# A minibinder against an NTF2 family protein

The target is a nuclear transport factor 2 (NTF2) family protein from Comamonadaceae, possibly one domain of a larger chain. The site spreads over several β-strands, a neighbouring helix and adjoining loops, mixing hydrophobic patches with arginines and glutamines. All structures and effects on binding described here came from prediction, not from laboratory tests.

Target sequence: MNLEEQLRAERECTRLCNDFAWSVDQCDYDAFVRLFADDGVFERGGQASEGSAAIRSFLDGRPQGRVTRHLCANIRIDMTSAETAVGTCSALMFQAPAESSATPSQPLPVSTPVVVDYVDDYVLTHVGWKFKKRRTMLVFQP

Starting binder, 72 residues: GLSAEEQADEFMERVEGFESVREVSAFIILNLDDPLFASAALRAVETGEVPGSGFTEAQQEIMRRLIARFRR

Co-folded model of the target and the binder:
């Protein structure tokens, strides 16, 4: 794999991490599910959602009307082949209760965040890089 | 649909083997994606009081049962 291909792959995998956070926070669950390969796995502690339908079912069960922001940081991507990669990153997750909304003149109060680490496997598919597996580890909770 | 008591029954079965409210709180965060409820559960066991608003009847019943189980 040449340097240009490596740099592009690393950038695309980094984009997946940020798009994961943005899509879940915008409740754009179609966009969220498309970040995973068709047989991709989203694992949280000891529970896994395997494949697009199971991932969507988890998302549909999230508390409605809540405002969340996942802030991704410390993103590390390592190529393991021309078509595979692994990575780690962390996220701070802030939230406000159901039916909250922020406006330009009335921002929501800050919460104590949850902090998670993600451990990721990536695969190159015919439509681009995707999560093969994202595993969530809870590091800090209030 | 399930009553608040039946929802609480199901929840308590899912966490039956847990030895601390901290384990229950982590379960709520990771498997229900509800850190506000997880924090409320920890505080309820710590104080012995269930919040009067902001949570469903099922969540309030769960917190009462967690107090009974984990608070001394």
């Amino acid at each position: 794999m040449n340097l240009e291909e490596q740099l592009r792959a690393e950038r695309e995998c980094t984009r997946l991490c940020n798009d994961f956070a943005w899509s879940v926070d915008q409740c754009d669950y179609d966009a969220f599910v498309r970040l995973f390969a068709d047989d991709g796995v989203f694992e949280r502690g000891g529970q896994a959602s395997e494949g697009s339908a199971a991932i969507r079912s988890f998302l549909d069960g999230r508390p409605q009307g809540r405002v969340t922001r996942h802030l991704c940081a410390n993103i590390r991507i390592d190529m393991t082949s021309a078509e595979t990669a692994v990575g780690t990153c962390s996220a701070l997750m802030f939230q406000a209760p159901a039916e909250s909304s922020a406006t330009p003149s009335q921002p929501l109060p800050v919460s104590t965040p949850v902090v998670v680490d993600y451990v990721d496997d990536y695969v190159l598919t015919h439509v681009g890089w995707k999560f093969k597996k994202r595993r969530t580890m809870l590091v800090f909770q209030p | 649909g399930l009553s608040a008591e039946e929802q609480a029954d199901e929840f308590m079965e899912r966490v039956e083997g847990f030895e601390s409210v901290r384990e229950v709180s982590a379960f709520i965060i990771l498997n229900l994606d509800d850190p506000l409820f997880a924090s409320a559960a920890l505080r309820a066991v710590e104080t012995g009081e269930v919040p009067g608003s902001g949570f469903t009847e099922a969540q309030q019943e769960i917190m009462r049962r967690l107090i009974a189980r984990f608070r001394r």

The binder met the site with helix 2, the start of helix 3 and the loop between them. Each trial made two changes to the best binder so far, the incumbent, so neither change could be judged alone.

## Helix 2 and the connecting loop

Trial 1 was Ala26Val + Asp33Arg. Ala26 only grazed target Leu138 and Gln141, while Asp33, in the loop, lay against target Phe58 and formed salt bridges with target Arg62 and Arg66. The variant ranked lower, and its placement on the target was uncertain. Bringing a positive charge up to two arginines was the likelier problem.

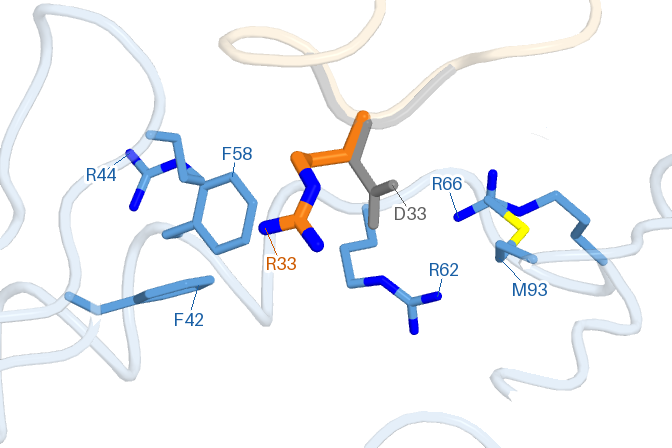
Asp33Arg, laid onto the incumbent's pose near target Phe58, Arg62 and Arg66, with the old side chain gray, the new one orange and target residues blue. The close-ups each come from a single predicted structure, whose polar contacts are dashed; the description keeps to bonds found in a majority of the models.

Trial 2 combined Asp34Tyr + Leu36Ala. The loop's Asp34 rested on target Pro63, and Leu36, in helix 3, on target Gln95 and Pro97. The pair was predicted to be damaging. No reliable binding mode emerged, but alanine would probably cover less of Pro97, and tyrosine removed an acid near a basic patch.

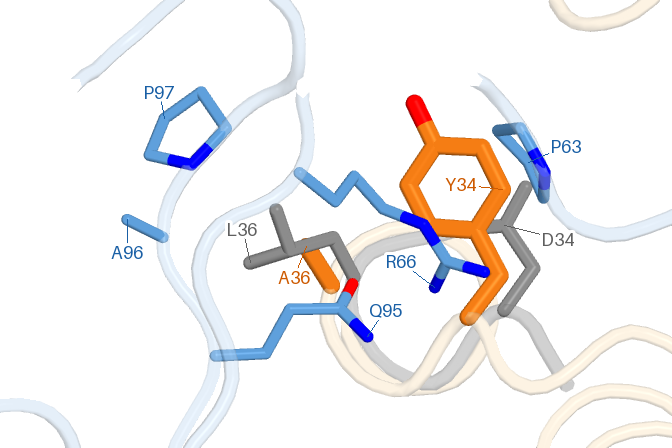
Asp34Tyr + Leu36Ala with target Pro63, Arg66, Gln95 and Pro97.

In trial 3, Arg22Met + Pro35Glu replaced a hydrogen-bond donor to the backbone of target Pro142 and a proline seated on target Met93, Gln95 and Val114. Predicted affinity decreased, leaving the pose in doubt. A carboxylate may have been a poor match for the largely nonpolar patch under position 35.

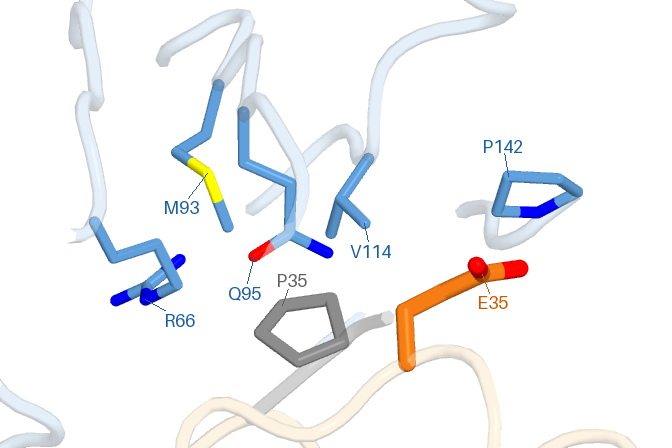
Pro35Glu with target Met93, Gln95 and Val114.

Trial 4 brought Leu30Glu + Asp33Pro. Leu30 lay against target Arg44, Thr136 and Leu138, its backbone hydrogen-bonded to Arg44, and Asp33 held the two salt bridges. This design ranked lower and could not be placed with confidence. Glutamate would supply less hydrophobic surface, and proline would both remove the loop's charge at 33 and constrain its backbone.

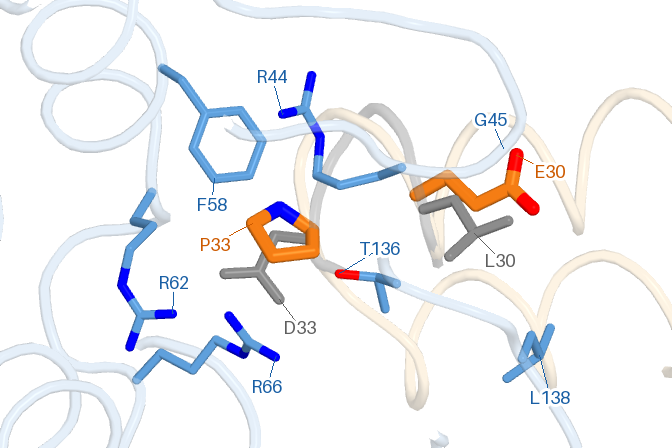
Leu30Glu + Asp33Pro with target Arg44, Arg62, Arg66 and Leu138.

Trial 5, Ala26Leu + Asp33Gln, returned to the alanine near target Leu138 and the aspartate paired with target Arg62 and Arg66. Predicted affinity fell, with no dependable pose. Glutamine can hydrogen-bond but cannot form a salt bridge, and the larger residue at 26 may also have crowded the interface.

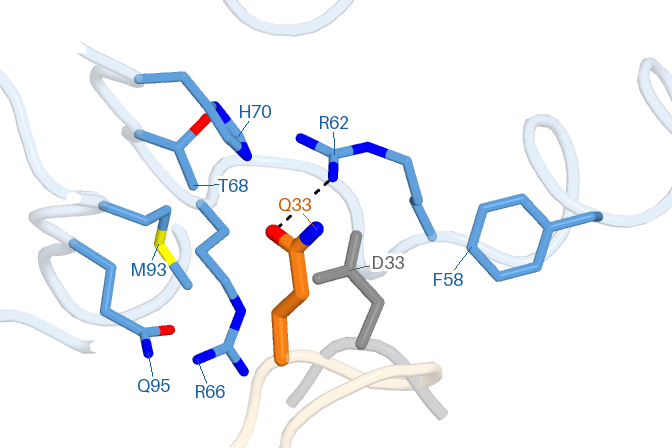
Asp33Gln with target Phe58, Arg62 and Arg66.

## The helices flanking the loop

Trial 6 was Arg22His + Pro35Phe, altering the link to target Pro142 and the ring on target Met93, Gln95 and Val114. The pair was predicted to be tolerated, ranking about level with the incumbent, which stayed. Its pose was uncertain, so it offered only a hint that position 35 could accommodate an aromatic ring.

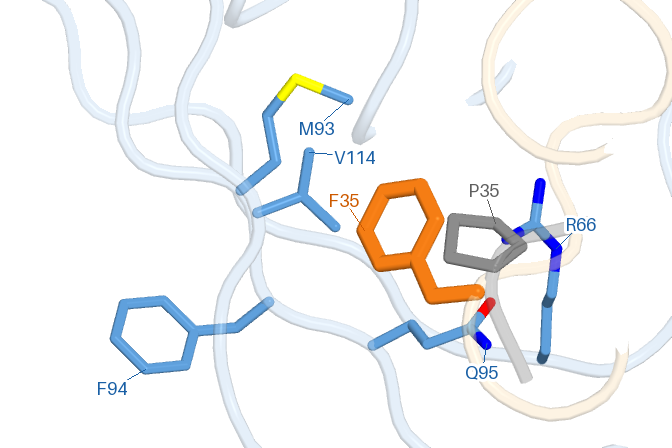
Pro35Phe with target Met93, Gln95 and Val114.

Trial 7 made Ile29Glu + Asn31Gln in helix 2. Ile29 contacted target Val114, Leu138 and Gln141, and Asn31 touched target Gln47. The result ranked lower and lacked a trustworthy pose. The cost of burying a charge against valine and leucine seemed a better explanation than lengthening an amide.

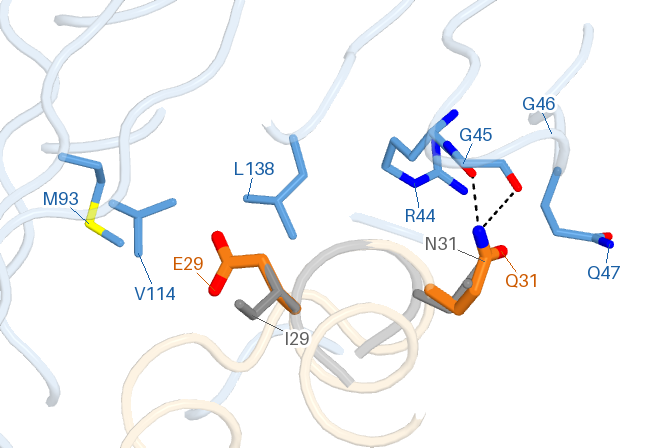
Ile29Glu + Asn31Gln with target Gln47, Val114 and Leu138.

Trial 8 paired Leu30Trp + Leu42Ile. Leu30 sat among target Arg44, Thr136 and Leu138, whereas Leu42, in helix 3, just reached target Pro142. The combination was predicted to be damaging, and the complex was poorly defined. The indole may have been too large for the space that leucine filled.

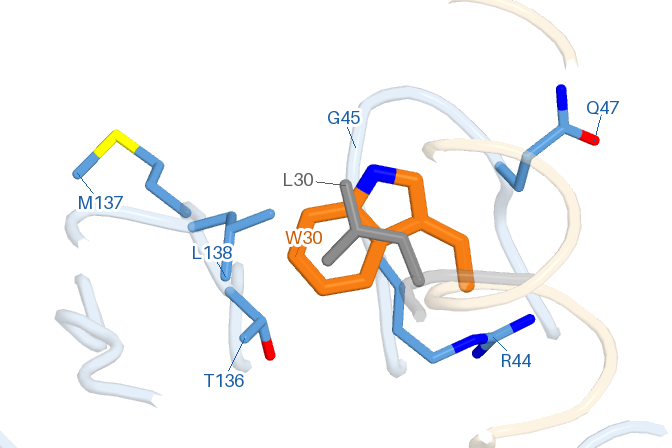
Leu30Trp with target Arg44, Thr136 and Leu138.

In trial 9, Arg22Asn + Asn31Tyr changed the residues touching target Pro142 and Gln47, respectively. Predicted affinity decreased. Without a credible pose the cause stayed unclear, although a rigid aromatic side chain might have fitted badly beside Gln47.

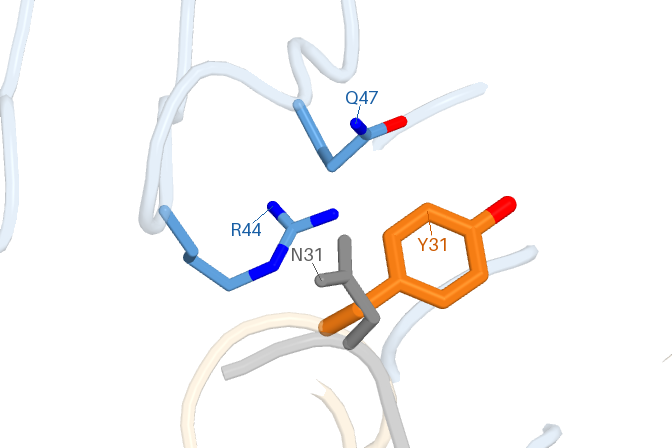
Asn31Tyr with target Arg44 and Gln47.

Trial 10, Asn31Ser + Asp33Tyr, shortened the side chain against target Gln47 and replaced the acid facing target Arg62 and Arg66. It ranked below the incumbent, with no settled placement. Tyrosine can stack against arginine, but that probably could not make up for the lost charge pairing.

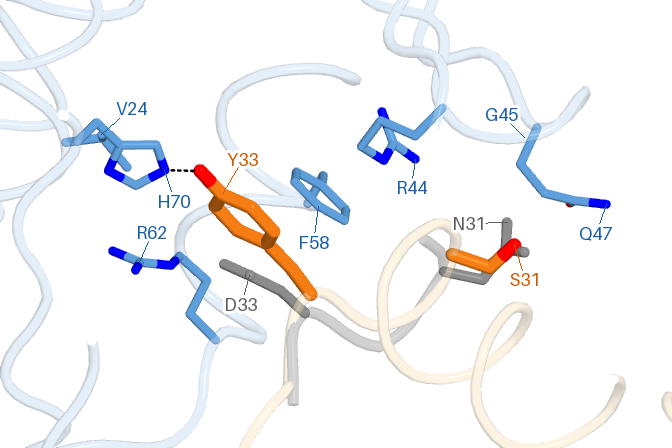
Asn31Ser + Asp33Tyr with target Arg44, Gln47, Phe58 and Arg62.

## The target's strands and arginines

Trial 11 used two close analogues, Leu30Ile + Asp33Asn, at the leucine on target Arg44, Thr136 and Leu138 and the salt-bridging aspartate. They were predicted to be damaging, and the binder's position was unresolved. Asparagine keeps aspartate's shape without its charge, again pointing to the carboxylate, though isoleucine could have shared the blame.

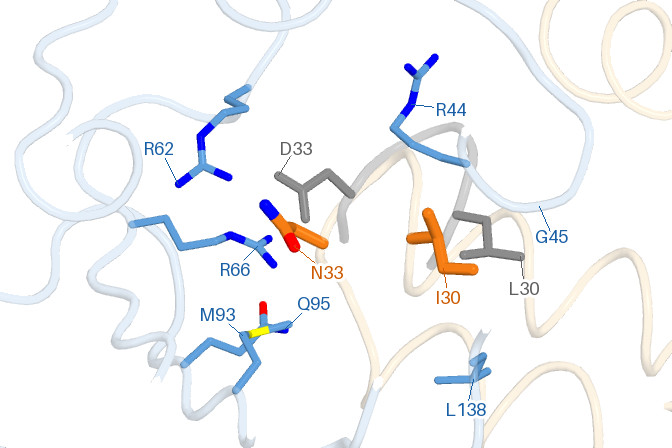
Leu30Ile + Asp33Asn with target Arg44, Arg62, Arg66 and Leu138.

Trial 12 was Asn31Met + Pro35His. Asn31 touched only target Gln47, and Pro35 rested on target Met93, Gln95 and Val114. Predicted affinity increased, and this design became the incumbent. Met31 reached target Arg44 as well as Gln47, while His35 kept the proline's partners and added a backbone hydrogen bond with Gln95.

The surroundings shifted too. Binder Asp33 traded its backbone hydrogen bond with target Arg66 for one with Gln95, Asp34 gained a salt bridge to Arg66, and Arg22 settled against target Gln141. Binder Ile29 lost target Leu138, and Leu30 lost its packing against Arg44. Flexible methionine plausibly suited the aliphatic parts of Arg44 and Gln47, and replacing proline may have let the loop reseat.

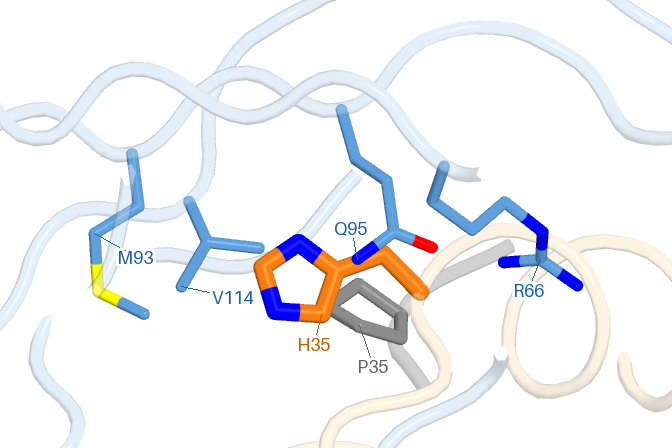
Pro35His with target Arg66, Met93, Gln95 and Val114.

Trial 13 introduced Arg22Ser + Ser39Glu. Arg22 now lay along target Gln141 and hydrogen-bonded to the backbone of Pro142, which binder Ser39 scarcely reached. The pair was predicted to be advantageous and was carried forward. Ser22 made a backbone hydrogen bond with Gln141, and Glu39 hydrogen-bonded to target Thr112 while lying against Pro142. Binder Ala26 also gained a backbone hydrogen bond with Gln141, and Leu42 closed onto Pro142. A small residue at 22 and a longer one at 39 may together have seated this end of the target more snugly.

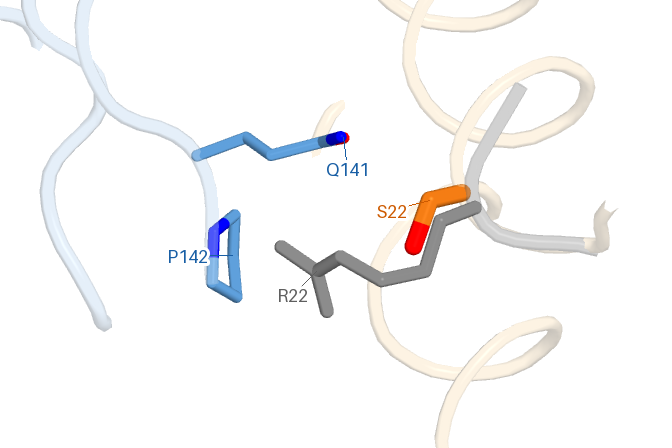
Arg22Ser with target Gln141 and Pro142.

Trial 14 was Leu30Tyr + Leu32Lys. Leu30 lay against target Arg44 and Leu138, keeping its backbone hydrogen bond, and Leu32 brushed target Gly61, Arg62 and Pro63. Predicted affinity decreased sharply, and no convincing pose was found. Tyrosine may have been too bulky, like tryptophan, while lysine put a positive charge near Arg62.

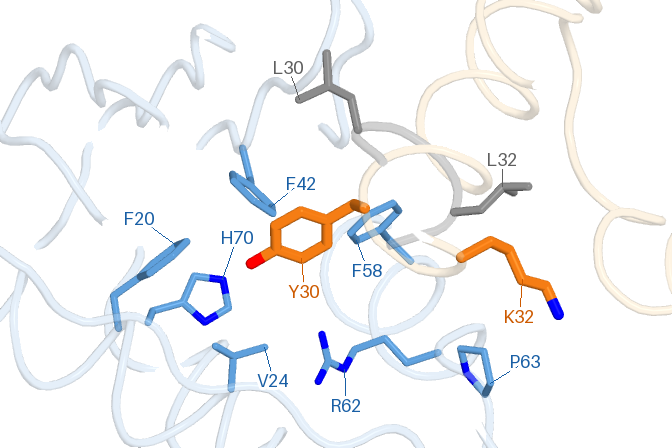
Leu30Tyr + Leu32Lys with target Phe58, Arg62 and Pro63.

## Around the target's Gln141 and Pro142

Trial 15, Ser22Gln + Asp34His, changed the serine linked to target Gln141 and the aspartate that touched target Pro63 and paired with Arg66. The variant ranked far lower, with its placement in doubt. Losing the salt bridge was a likely cause, and glutamine may have been harder to fit beside Gln141.

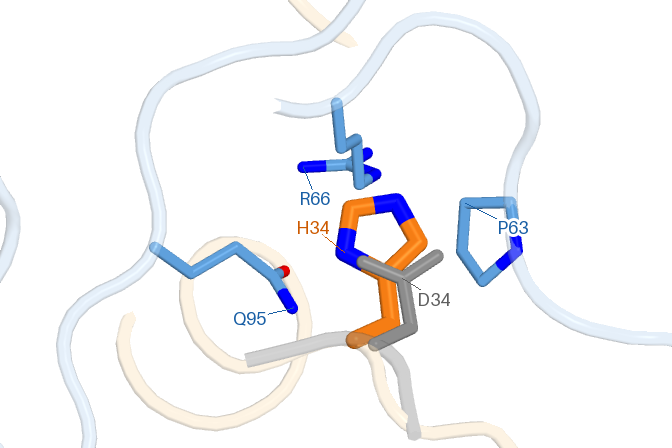
Asp34His with target Pro63, Arg66 and Gln95.

Trial 16 combined Ser25Ala + Leu42Ile. Ser25 hydrogen-bonded to target Gln141, and Leu42 rested on target Pro142. The design ranked higher and took over as incumbent. Ile42 kept the Pro142 contact, but Ala25 only skimmed Gln141, and binder Ala26 lost its hydrogen bond there. The contacts did not explain the gain, though alanine's preference for helices might have helped. Leu42Ile had also appeared in trial 8, casting further suspicion on the tryptophan in that pair.

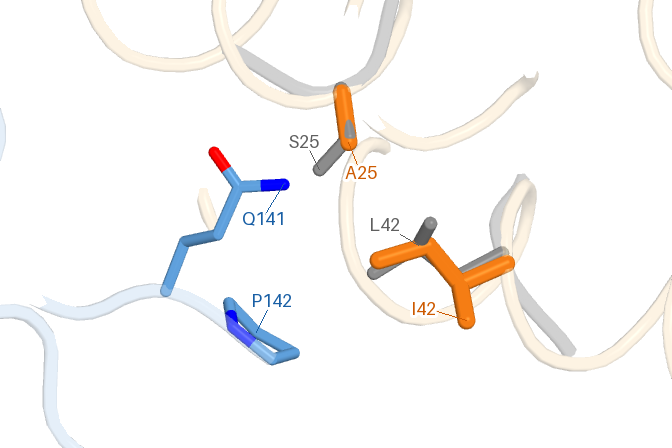
Ser25Ala + Leu42Ile with target Gln141 and Pro142.

Trial 17 was Leu30Ile + Glu39Asp. Leu30 contacted target Arg44 and Leu138, and Glu39 lay against target Thr112 and Pro142, hydrogen-bonding to the threonine. Predicted affinity decreased, so the incumbent stayed. Ile30 kept both packing partners but lost the backbone hydrogen bond with Arg44, and Asp39 retained only Pro142. Aspartate was probably too short for Thr112, and β-branching at 30 may have nudged the backbone.

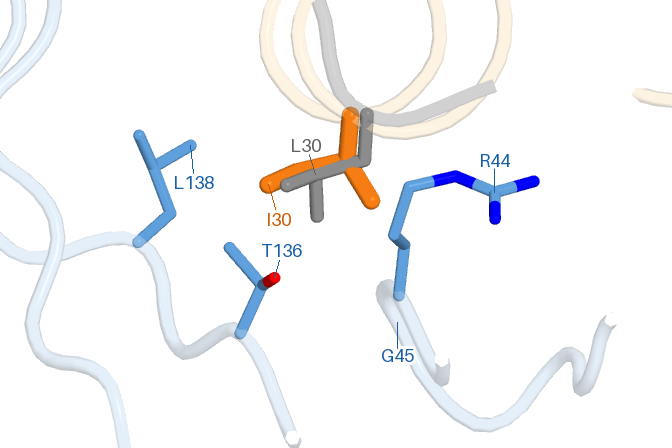
Leu30Ile with target Arg44, Thr136 and Leu138.

## The whole interface

The best design came from trial 16 and carried Arg22Ser + Ser25Ala + Asn31Met + Pro35His + Ser39Glu + Leu42Ile. It ranked far higher than the start, with a confidently predicted interface.

Final binder: GLSAEEQADEFMERVEGFESVSEVAAFIILMLDDHLFAEAAIRAVETGEVPGSGFTEAQQEIMRRLIARFRR

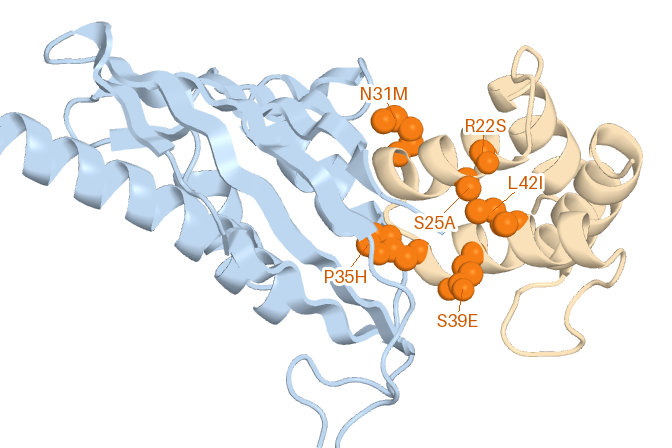
The final complex, with the target pale blue, the binder pale orange and side chains that differ from the start as orange spheres.

Although the changes were always paired, the predictions favored a consistent pattern. The binder's loop needed acids, with Asp33 facing target Arg62 and Asp34 facing target Arg66. Helix 2 supplied nonpolar side chains of moderate size: Ile29 on target Val114, Leu30 on target Arg44 and Leu138, and flexible Met31 along target Arg44 and Gln47.

In helix 3, the predictions favored histidine at 35 over target Met93, Gln95 and Val114, leucine at 36 against target Pro97, a glutamate at 39 long enough to reach target Thr112, and an aliphatic residue at 42 on target Pro142. Small residues at binder positions 22 and 25 suited the edge beside target Gln141.

The predictions argued against removing either loop acid, placing positive charge near target Arg62, putting glutamate at binder positions 29 or 35, or enlarging Ala26. They also argued for leaving binder Leu30 alone, since every variant that replaced it, even with isoleucine, ranked lower.